The target is the UPF0102 protein SAMN05444391_1363 from Thermocrinis.

Target sequence: MSTSKKGRLFEELAVRYLESLGYRILCRNYHCRYSEIDIVAQDGSCLVFVEVKGSNTSCDPLEKVDKRKVQRLLACAEMFLQNHPADECRVDIIVVHKGRLSHIKGVELF

Starting nanobody, numbered sequentially along the chain: QVQLVETGGGLVQPGGSLRLSCTASGFISSIGARTWYRQAPGKQRELVAVISLYIPNINYTDSVRGRFTISRDNTKNMVYLQMNSLKPEDTAVYYCNVRGTSSWGQGTQVTVSS

Predicted complex (target, then binder):
């Protein structure tokens, strides 16, 4: 179902980028009943839920964010937290466009 | 860092009611499930109720089921515990917590006595 070779390439680039920043990758393609989180990582003690997007993503991801997709992402994050203690967390977006990465840290989804 | 504040405790007679409130700070408090625990003197802290924010899940420990109601107001990031038909065995300090975090508030004392 989620077998897009292009999506896996973008995810691999994002993982390598995050590791180069010193993040620890905890999980890739975390599946919950409601949806999937592309990457779960740690930036020090902060748990980071990462979504990876392709080249056609707008410059302002919040303005075009589907509320149902946001709710499903946050439901999966809530499920991850039930089994993985953390005192801080955030949501990051990585946009991959023509081999370049843009990293948006700490997206406010409310 | 999650900061938690519990309010609404007090002294009440058996059969009475109280409503506890929980506020929490930090981005994680807007994602993680909110729980109420209680700790009576000489006992371990025990789970009372849990409400998930984005998952449709509410649950209670057996001894309070039917008497206590947990609810939330997402616009204020507030969680409440309505406690009805209170019994002396409900006497405890009540704490709320964001599930998965290590932060705790000071709690709010509930005392049920004649």
């Amino acid at each position: 179902m989620s077998t897009s070779k292009k999506g896996r390439l973008f995810e691999e680039l994002a993982v390598r980028y995050l590791e180069s920043l010193g993040y620890r990758i905890l999980c890739r393609n975390y599946h919950c009943r409601y949806s999937e989180i592309d990457i779960v990582a740690q930036d020090g003690s902060c748990l980071v839920f990462v979504e990876v997007k392709g080249s056609n993503t707008s410059c302002d991801p919040l303005e075009k964010v589907d509320k149902r997709k946001v709710q499903r992402l946050l439901a999966c994050a809530e499920m991850f937290l039930q089994n993985h203690p953390a005192d801080e967390c955030r949501v990051d977006i990585i946009v991959v466009h023509k081999g370049r990465l843009s990293h948006i840290k700490g997206v406010e989804l409310f | 860092q999650v900061q938690l504040v519990e309010t609404g405790g007090g002294l009440v007679q058996p059969g009475g009611s109280l409503r506890l409130s929980c506020t929490a700070s930090g981005f994680i408090s807007s994602i993680g499930a909110r729980t109420w625990y209680r700790q009576a003197p000489g006992k371990q802290r025990e789970l009372v109720a849990v409400i998930s924010l984005y998952i449709p899940n509410i649950n209670y420990t057996d001894s309070v089921r039917g008497r206590f109601t947990i609810s939330r107001d997402n616009t204020k990031n507030m969680v409440y515990l309505q406690m009805n038909s209170l019994k002396p065995e409900d006497t405890a300090v009540y704490y709320c917590n964001v599930r998965g975090t290590s932060s705790w508030g000071q709690g709010t004392q509930v005392t049920v006595s004649s």

All structures and binding effects here come from computation, and none has been measured.

The first mutant is I55K, in the binder's CDR2. I55 rests against the target's Y34, E78 and M79, and its backbone hydrogen-bonds to E78. Versus the starting design, I55K is probably a far weaker binder. It yields no reliable pose, so its contacts are unknown. Despite the acidic E78 nearby, the Y34 and M79 surface may need a nonpolar partner. I55 stays.

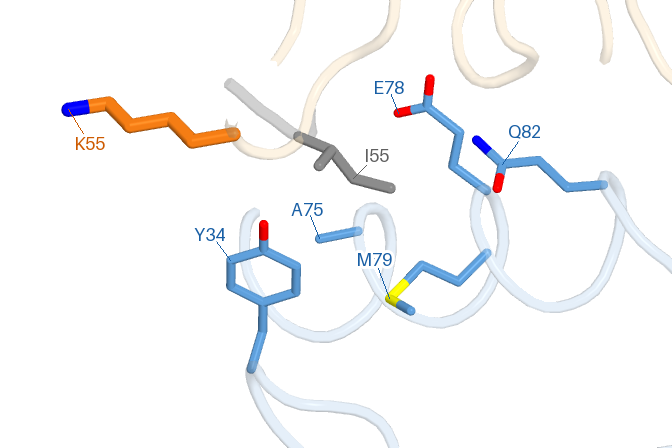
I55K laid onto the earlier pose near Y34, E78 and M79, with the old side chain gray, the new one orange and target residues blue. Only one of the repeated predictions is pictured each time, with dashes for its possible hydrogen bonds; the description keeps to bonds found in a majority of the models.

F27Y adds a hydroxyl to a CDR1 ring that lies against the target's strand residues C89, R90 and V91, and against F110. The prediction is that binding goes up. Y27 keeps C89 and R90, trades F110 for G106 and L109, and hydrogen-bonds to the backbone of V91 and V107. The binder's I31 also gains C89 and L109 while leaving E78. The hydroxyl likely anchors the ring to backbone groups that phenylalanine cannot satisfy. F27Y becomes the best design so far.

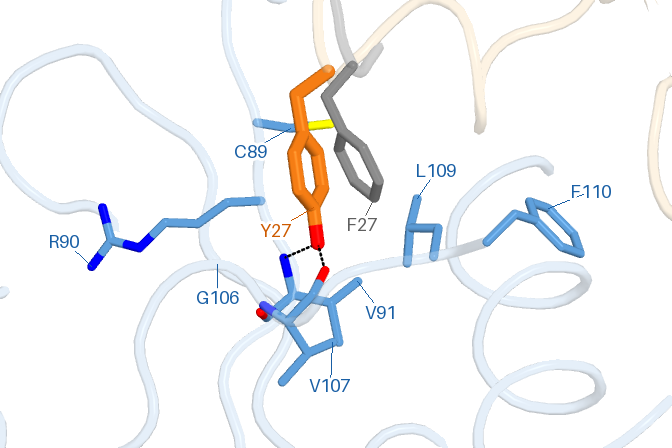
F27Y with target residues C89, R90, V91, G106, V107, L109 and F110.

A33K lengthens a CDR1 residue that only grazes the target's E78. With A33K in place, the target is predicted to be engaged far worse than by the best design so far. No dependable complex emerges. Lysine could in principle pair with E78, but there may be too little room for it. A33 is kept.

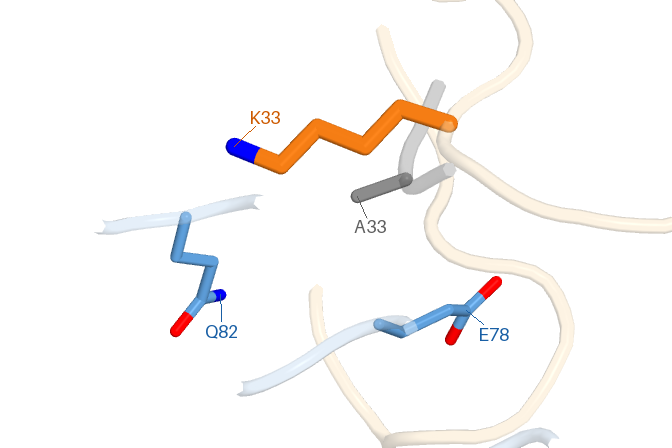
A33K beside the target's E78 and Q82.

S52N changes a CDR2 serine that hydrogen-bonds to the target's E78. Predicted affinity falls sharply, and the mutant cannot be placed with confidence. Asparagine also donates hydrogen bonds, but its longer amide probably misses the geometry that the short hydroxyl provides. Serine stays.

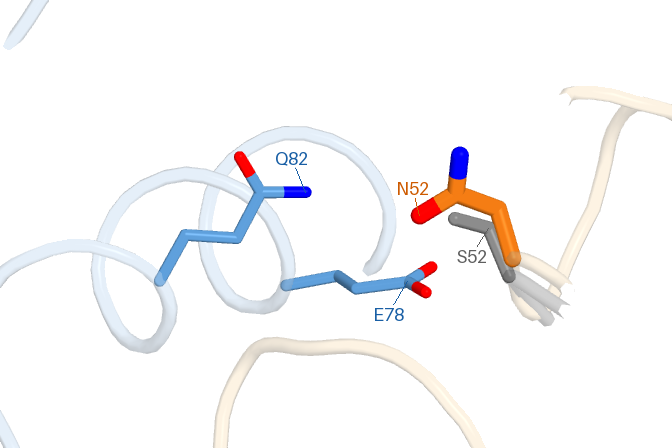
S52N overlaid on the earlier pose, with the target's E78 and Q82.

G100T gives a side chain to a CDR3 glycine whose backbone hydrogen-bonds to that of the target's A86. If the binder takes on G100T, its engagement will likely be severely impaired. The pose is left uncertain. A branched side chain may crowd this close approach to the target loop, or disfavor a backbone shape open to glycine. The mutation is dropped.

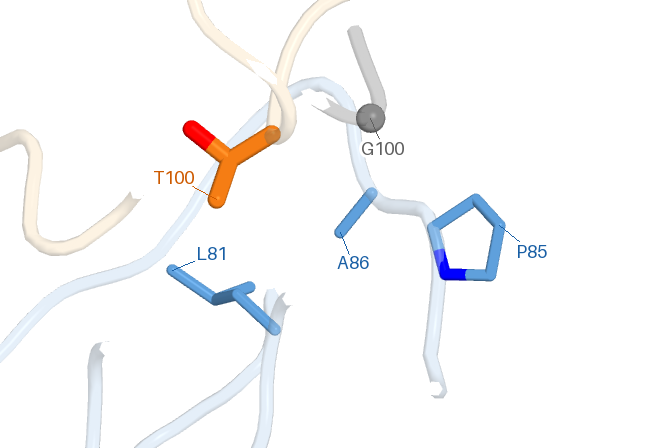
G100T set on the earlier pose, near the target's L81, P85 and A86.

I28L moves a branch point in CDR1, where I28 sits against the target's L81 and the stretch from A86 to C89. With this mutation, the binder is expected to hold the target much more loosely. No trustworthy pose is found. The two residues match in size and are both hydrophobic, so isoleucine's shape may matter, either for the fit or for the loop's conformation. I28 remains.

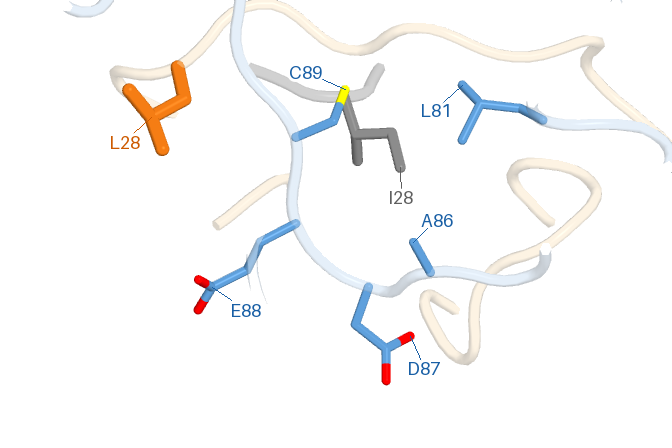
I28L laid onto the earlier pose, with the target's L81 and A86 through C89.

Y54W enlarges a CDR2 ring that currently covers L74 and A75 on the target helix, with a backbone hydrogen bond to E78. Versus the best design so far, Y54W is probably the stronger binder. W54 keeps those contacts and also reaches Q71 and F110, although the backbone bond between the binder's G100 and the target's A86 is lost. The broader indole likely covers more of the helix face. Y54W is carried forward with F27Y.

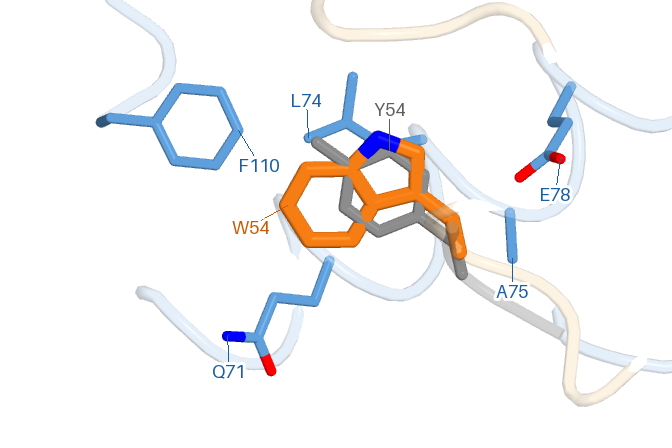
Y54W with target residues Q71, L74, A75, E78 and F110.

G32A adds a methyl group in CDR1, where G32 just brushes the target's E78 and L81. The computed call is that binding rises. A32 touches the same residues just as lightly, so the contacts do not explain the gain. Alanine may steady the loop by restricting its backbone. G32A joins the best design so far.

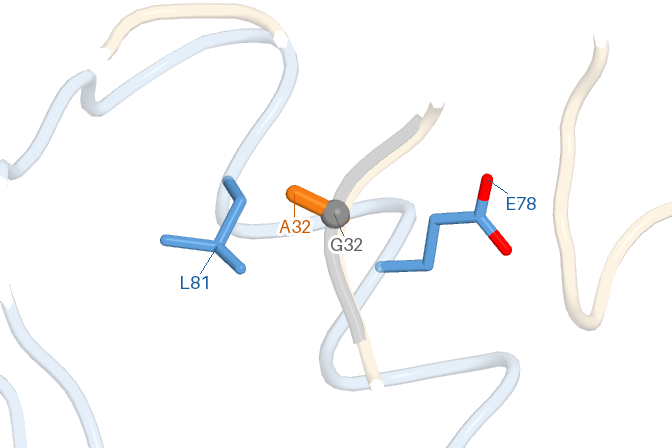
G32A next to the target's E78 and L81.

W54V swaps the indole for a small branched side chain. W54 now lies on the target's Q71, L74 and A75, with its backbone bonded to E78. With V54 in place, modelled engagement is far worse. Valine keeps L74, A75 and the backbone bond, and leans on E78, but falls short of Q71. Elsewhere, the binder's I31, I55 and P56 lose their packing against the target's C89, E78 and Y34, respectively. A large ring here seems to help seat the neighboring residues too. W54 stays.

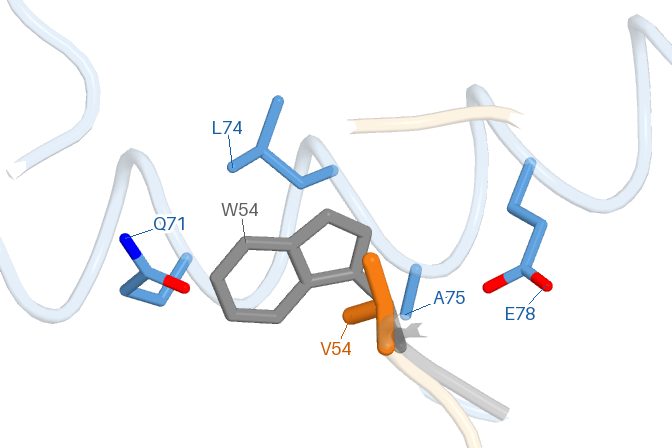
W54V with the target's Q71, L74, A75 and E78.

P56K replaces a CDR2 proline that rests on the target's Y34. Predicted affinity drops steeply, and no convincing pose results. A flexible, charged lysine probably gives up both the compact contact with the aromatic ring and proline's hold on the loop shape. Proline is retained.

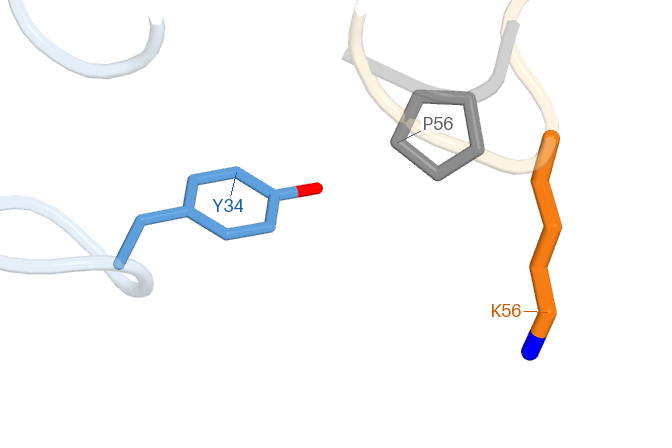
P56K overlaid on the earlier pose, beside the target's Y34.

L53R puts a positive charge on a CDR2 residue that meets the target through a backbone hydrogen bond to E78. If the binder takes on L53R, engagement will likely be greatly weakened. The complex is not confidently modelled, and the old contact does not explain why, since arginine has the same backbone. Leucine may support the loop that presents that backbone. L53 stays.

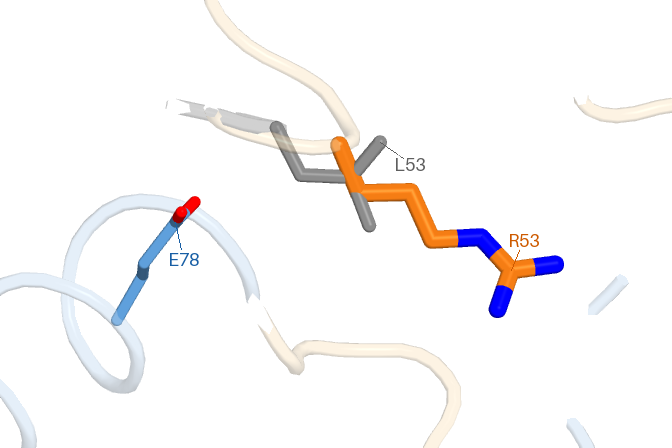
L53R near the target's E78.

W54F tries a smaller aromatic ring where W54 spans the target's Q71, L74 and A75. This mutant is expected to bind more loosely, though the loss is milder than with valine. F54 keeps L74, A75 and the backbone bond to E78 but misses Q71, and the binder's I55 slips off A75. Across the residues tried here, tryptophan's greater surface seems to be the advantage. It is kept.

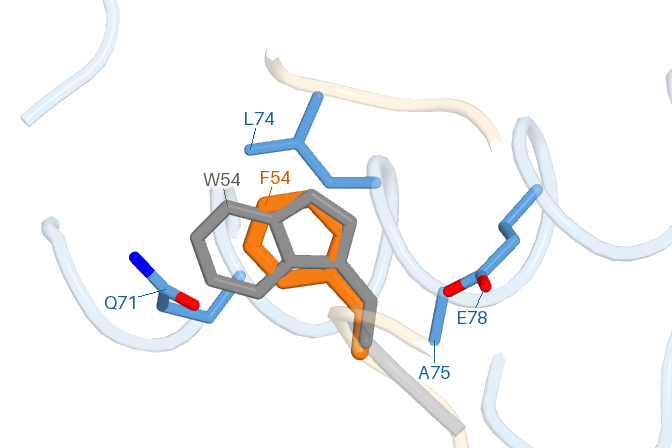
W54F with target residues Q71, L74, A75 and E78.

I31N makes a CDR1 residue polar. I31 nestles among the target's L74, A77 and L81 on the helix, C89 on the strand and L109 in a loop. Versus the best design so far, I31N is probably a much weaker binder. It has no reliable pose. An amide would shed water on entering this hydrophobic patch and likely find little to bond with. The mutation is discarded.

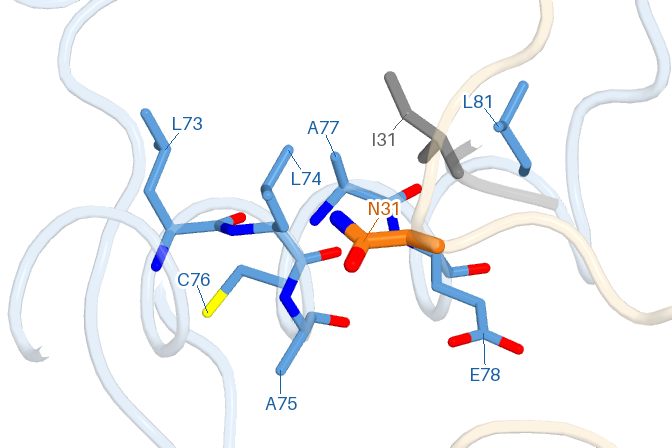
I31N laid onto the earlier pose, with the target's L73 through E78 and L81.

I31R places a long, charged side chain at the same site, where isoleucine touches the target's L74, A77, L81, C89 and L109. The prediction is that binding goes down sharply. Again the placement is uncertain. Arginine is probably too long for the patch, and its charge costly to bury. I31 is kept.

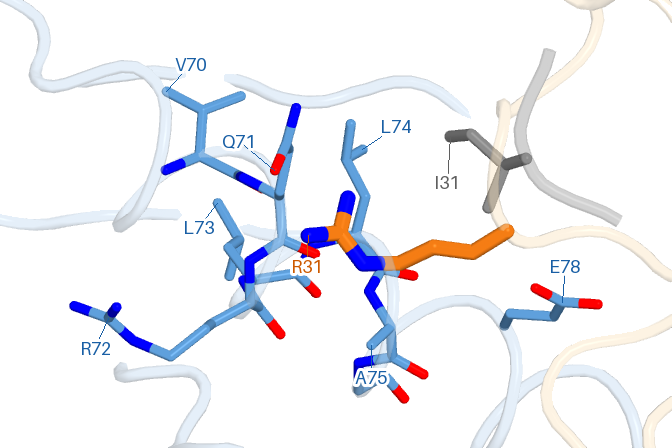
I31R set on the earlier pose, with the target's V70 through C76 and E78.

I55D brings a negative charge to CDR2, where I55 now contacts the target's Y34, A75, E78 and M79 and bonds to E78 through its backbone. With I55D in place, the target is predicted to be engaged far less well. D55 forms a salt bridge with the target's R33, but all of isoleucine's contacts disappear, and the binder's P56 leaves Y34. The ion pair apparently cannot repay the lost packing, and the target's E78 may repel the aspartate. I55 stays.

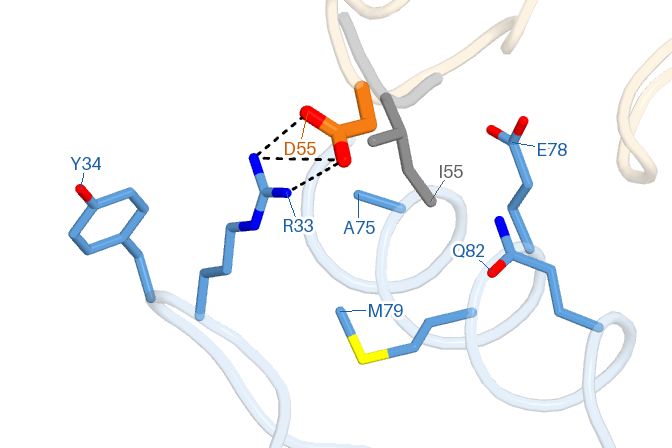
I55D with the target's R33, Y34, A75, E78, M79 and Q82.

I31W keeps position 31 hydrophobic but adds bulk where isoleucine meets the target's L74, A77, L81, C89 and L109. Predicted affinity is much lower. The binder adopts a different pose, with W31 against E78, L81 and Q82. The indole probably does not fit the original site. Taken with asparagine and arginine, this suggests that the position needs both nonpolar character and moderate size. Isoleucine remains.

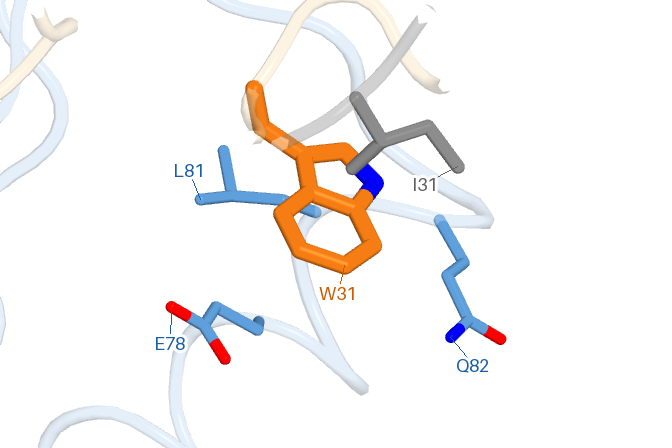
I31W with the target's E78, L81 and Q82, the old binder laid onto the new pose.

I55R offers arginine where I55 lies across the target's Y34, A75, E78 and M79. If the binder takes on I55R, its engagement will likely be badly impaired. No credible pose is obtained. Lysine, aspartate and arginine all fare poorly, which suggests that this site wants nonpolar packing more than a charge of either sign. The mutation is dropped.

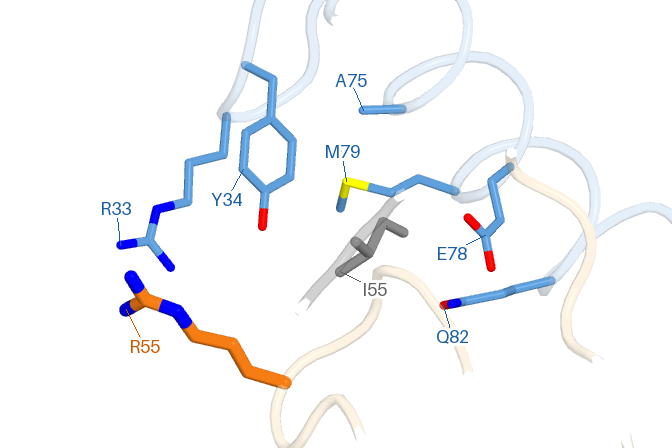
I55R overlaid on the earlier pose, with the target's R33, Y34, A75, E78, M79 and Q82.

The best design overall carries F27Y, G32A and Y54W. It is predicted to bind far better than the starting nanobody, with a confidently modelled interface.

Final sequence: QVQLVETGGGLVQPGGSLRLSCTASGYISSIAARTWYRQAPGKQRELVAVISLWIPNINYTDSVRGRFTISRDNTKNMVYLQMNSLKPEDTAVYYCNVRGTSSWGQGTQVTVSS

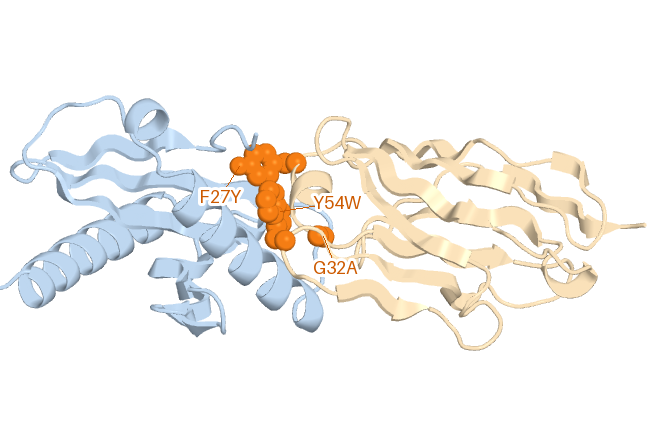
The whole final complex, with the target pale blue, the binder pale orange and the side chains that differ from the start as orange spheres.

The predictions favor a binder that covers the target helix from Q71 to L81 and grips the strand and loops beside it. In CDR1, that means tyrosine at 27, whose ring packs while its hydroxyl bonds to the target backbone at V91 and V107. Isoleucines at 28 and 31 fill the hydrophobic surface around the target's L81 and C89, and alanine suits both 32 and 33.

In CDR2, the predictions favor surrounding the target's E78 with neutral hydrogen-bond donors: the S52 side chain and the backbone of L53, W54 and I55. Position 54 does best with a broad indole over the target's Q71, L74 and A75, while I55 and P56 supply nonpolar contact with its Y34. In CDR3, glycine is preferred to threonine at 100, and T101 and S102, which were never varied, meet the target's D87.

The main thing to avoid is new charge at binder positions 31, 33, 53, 55 and 56, even when E78 or R33 on the target looks like an inviting partner. The predictions also disfavor a polar or oversized residue at 31, shrinking the ring at 54, and even the conservative-looking I28L and S52N.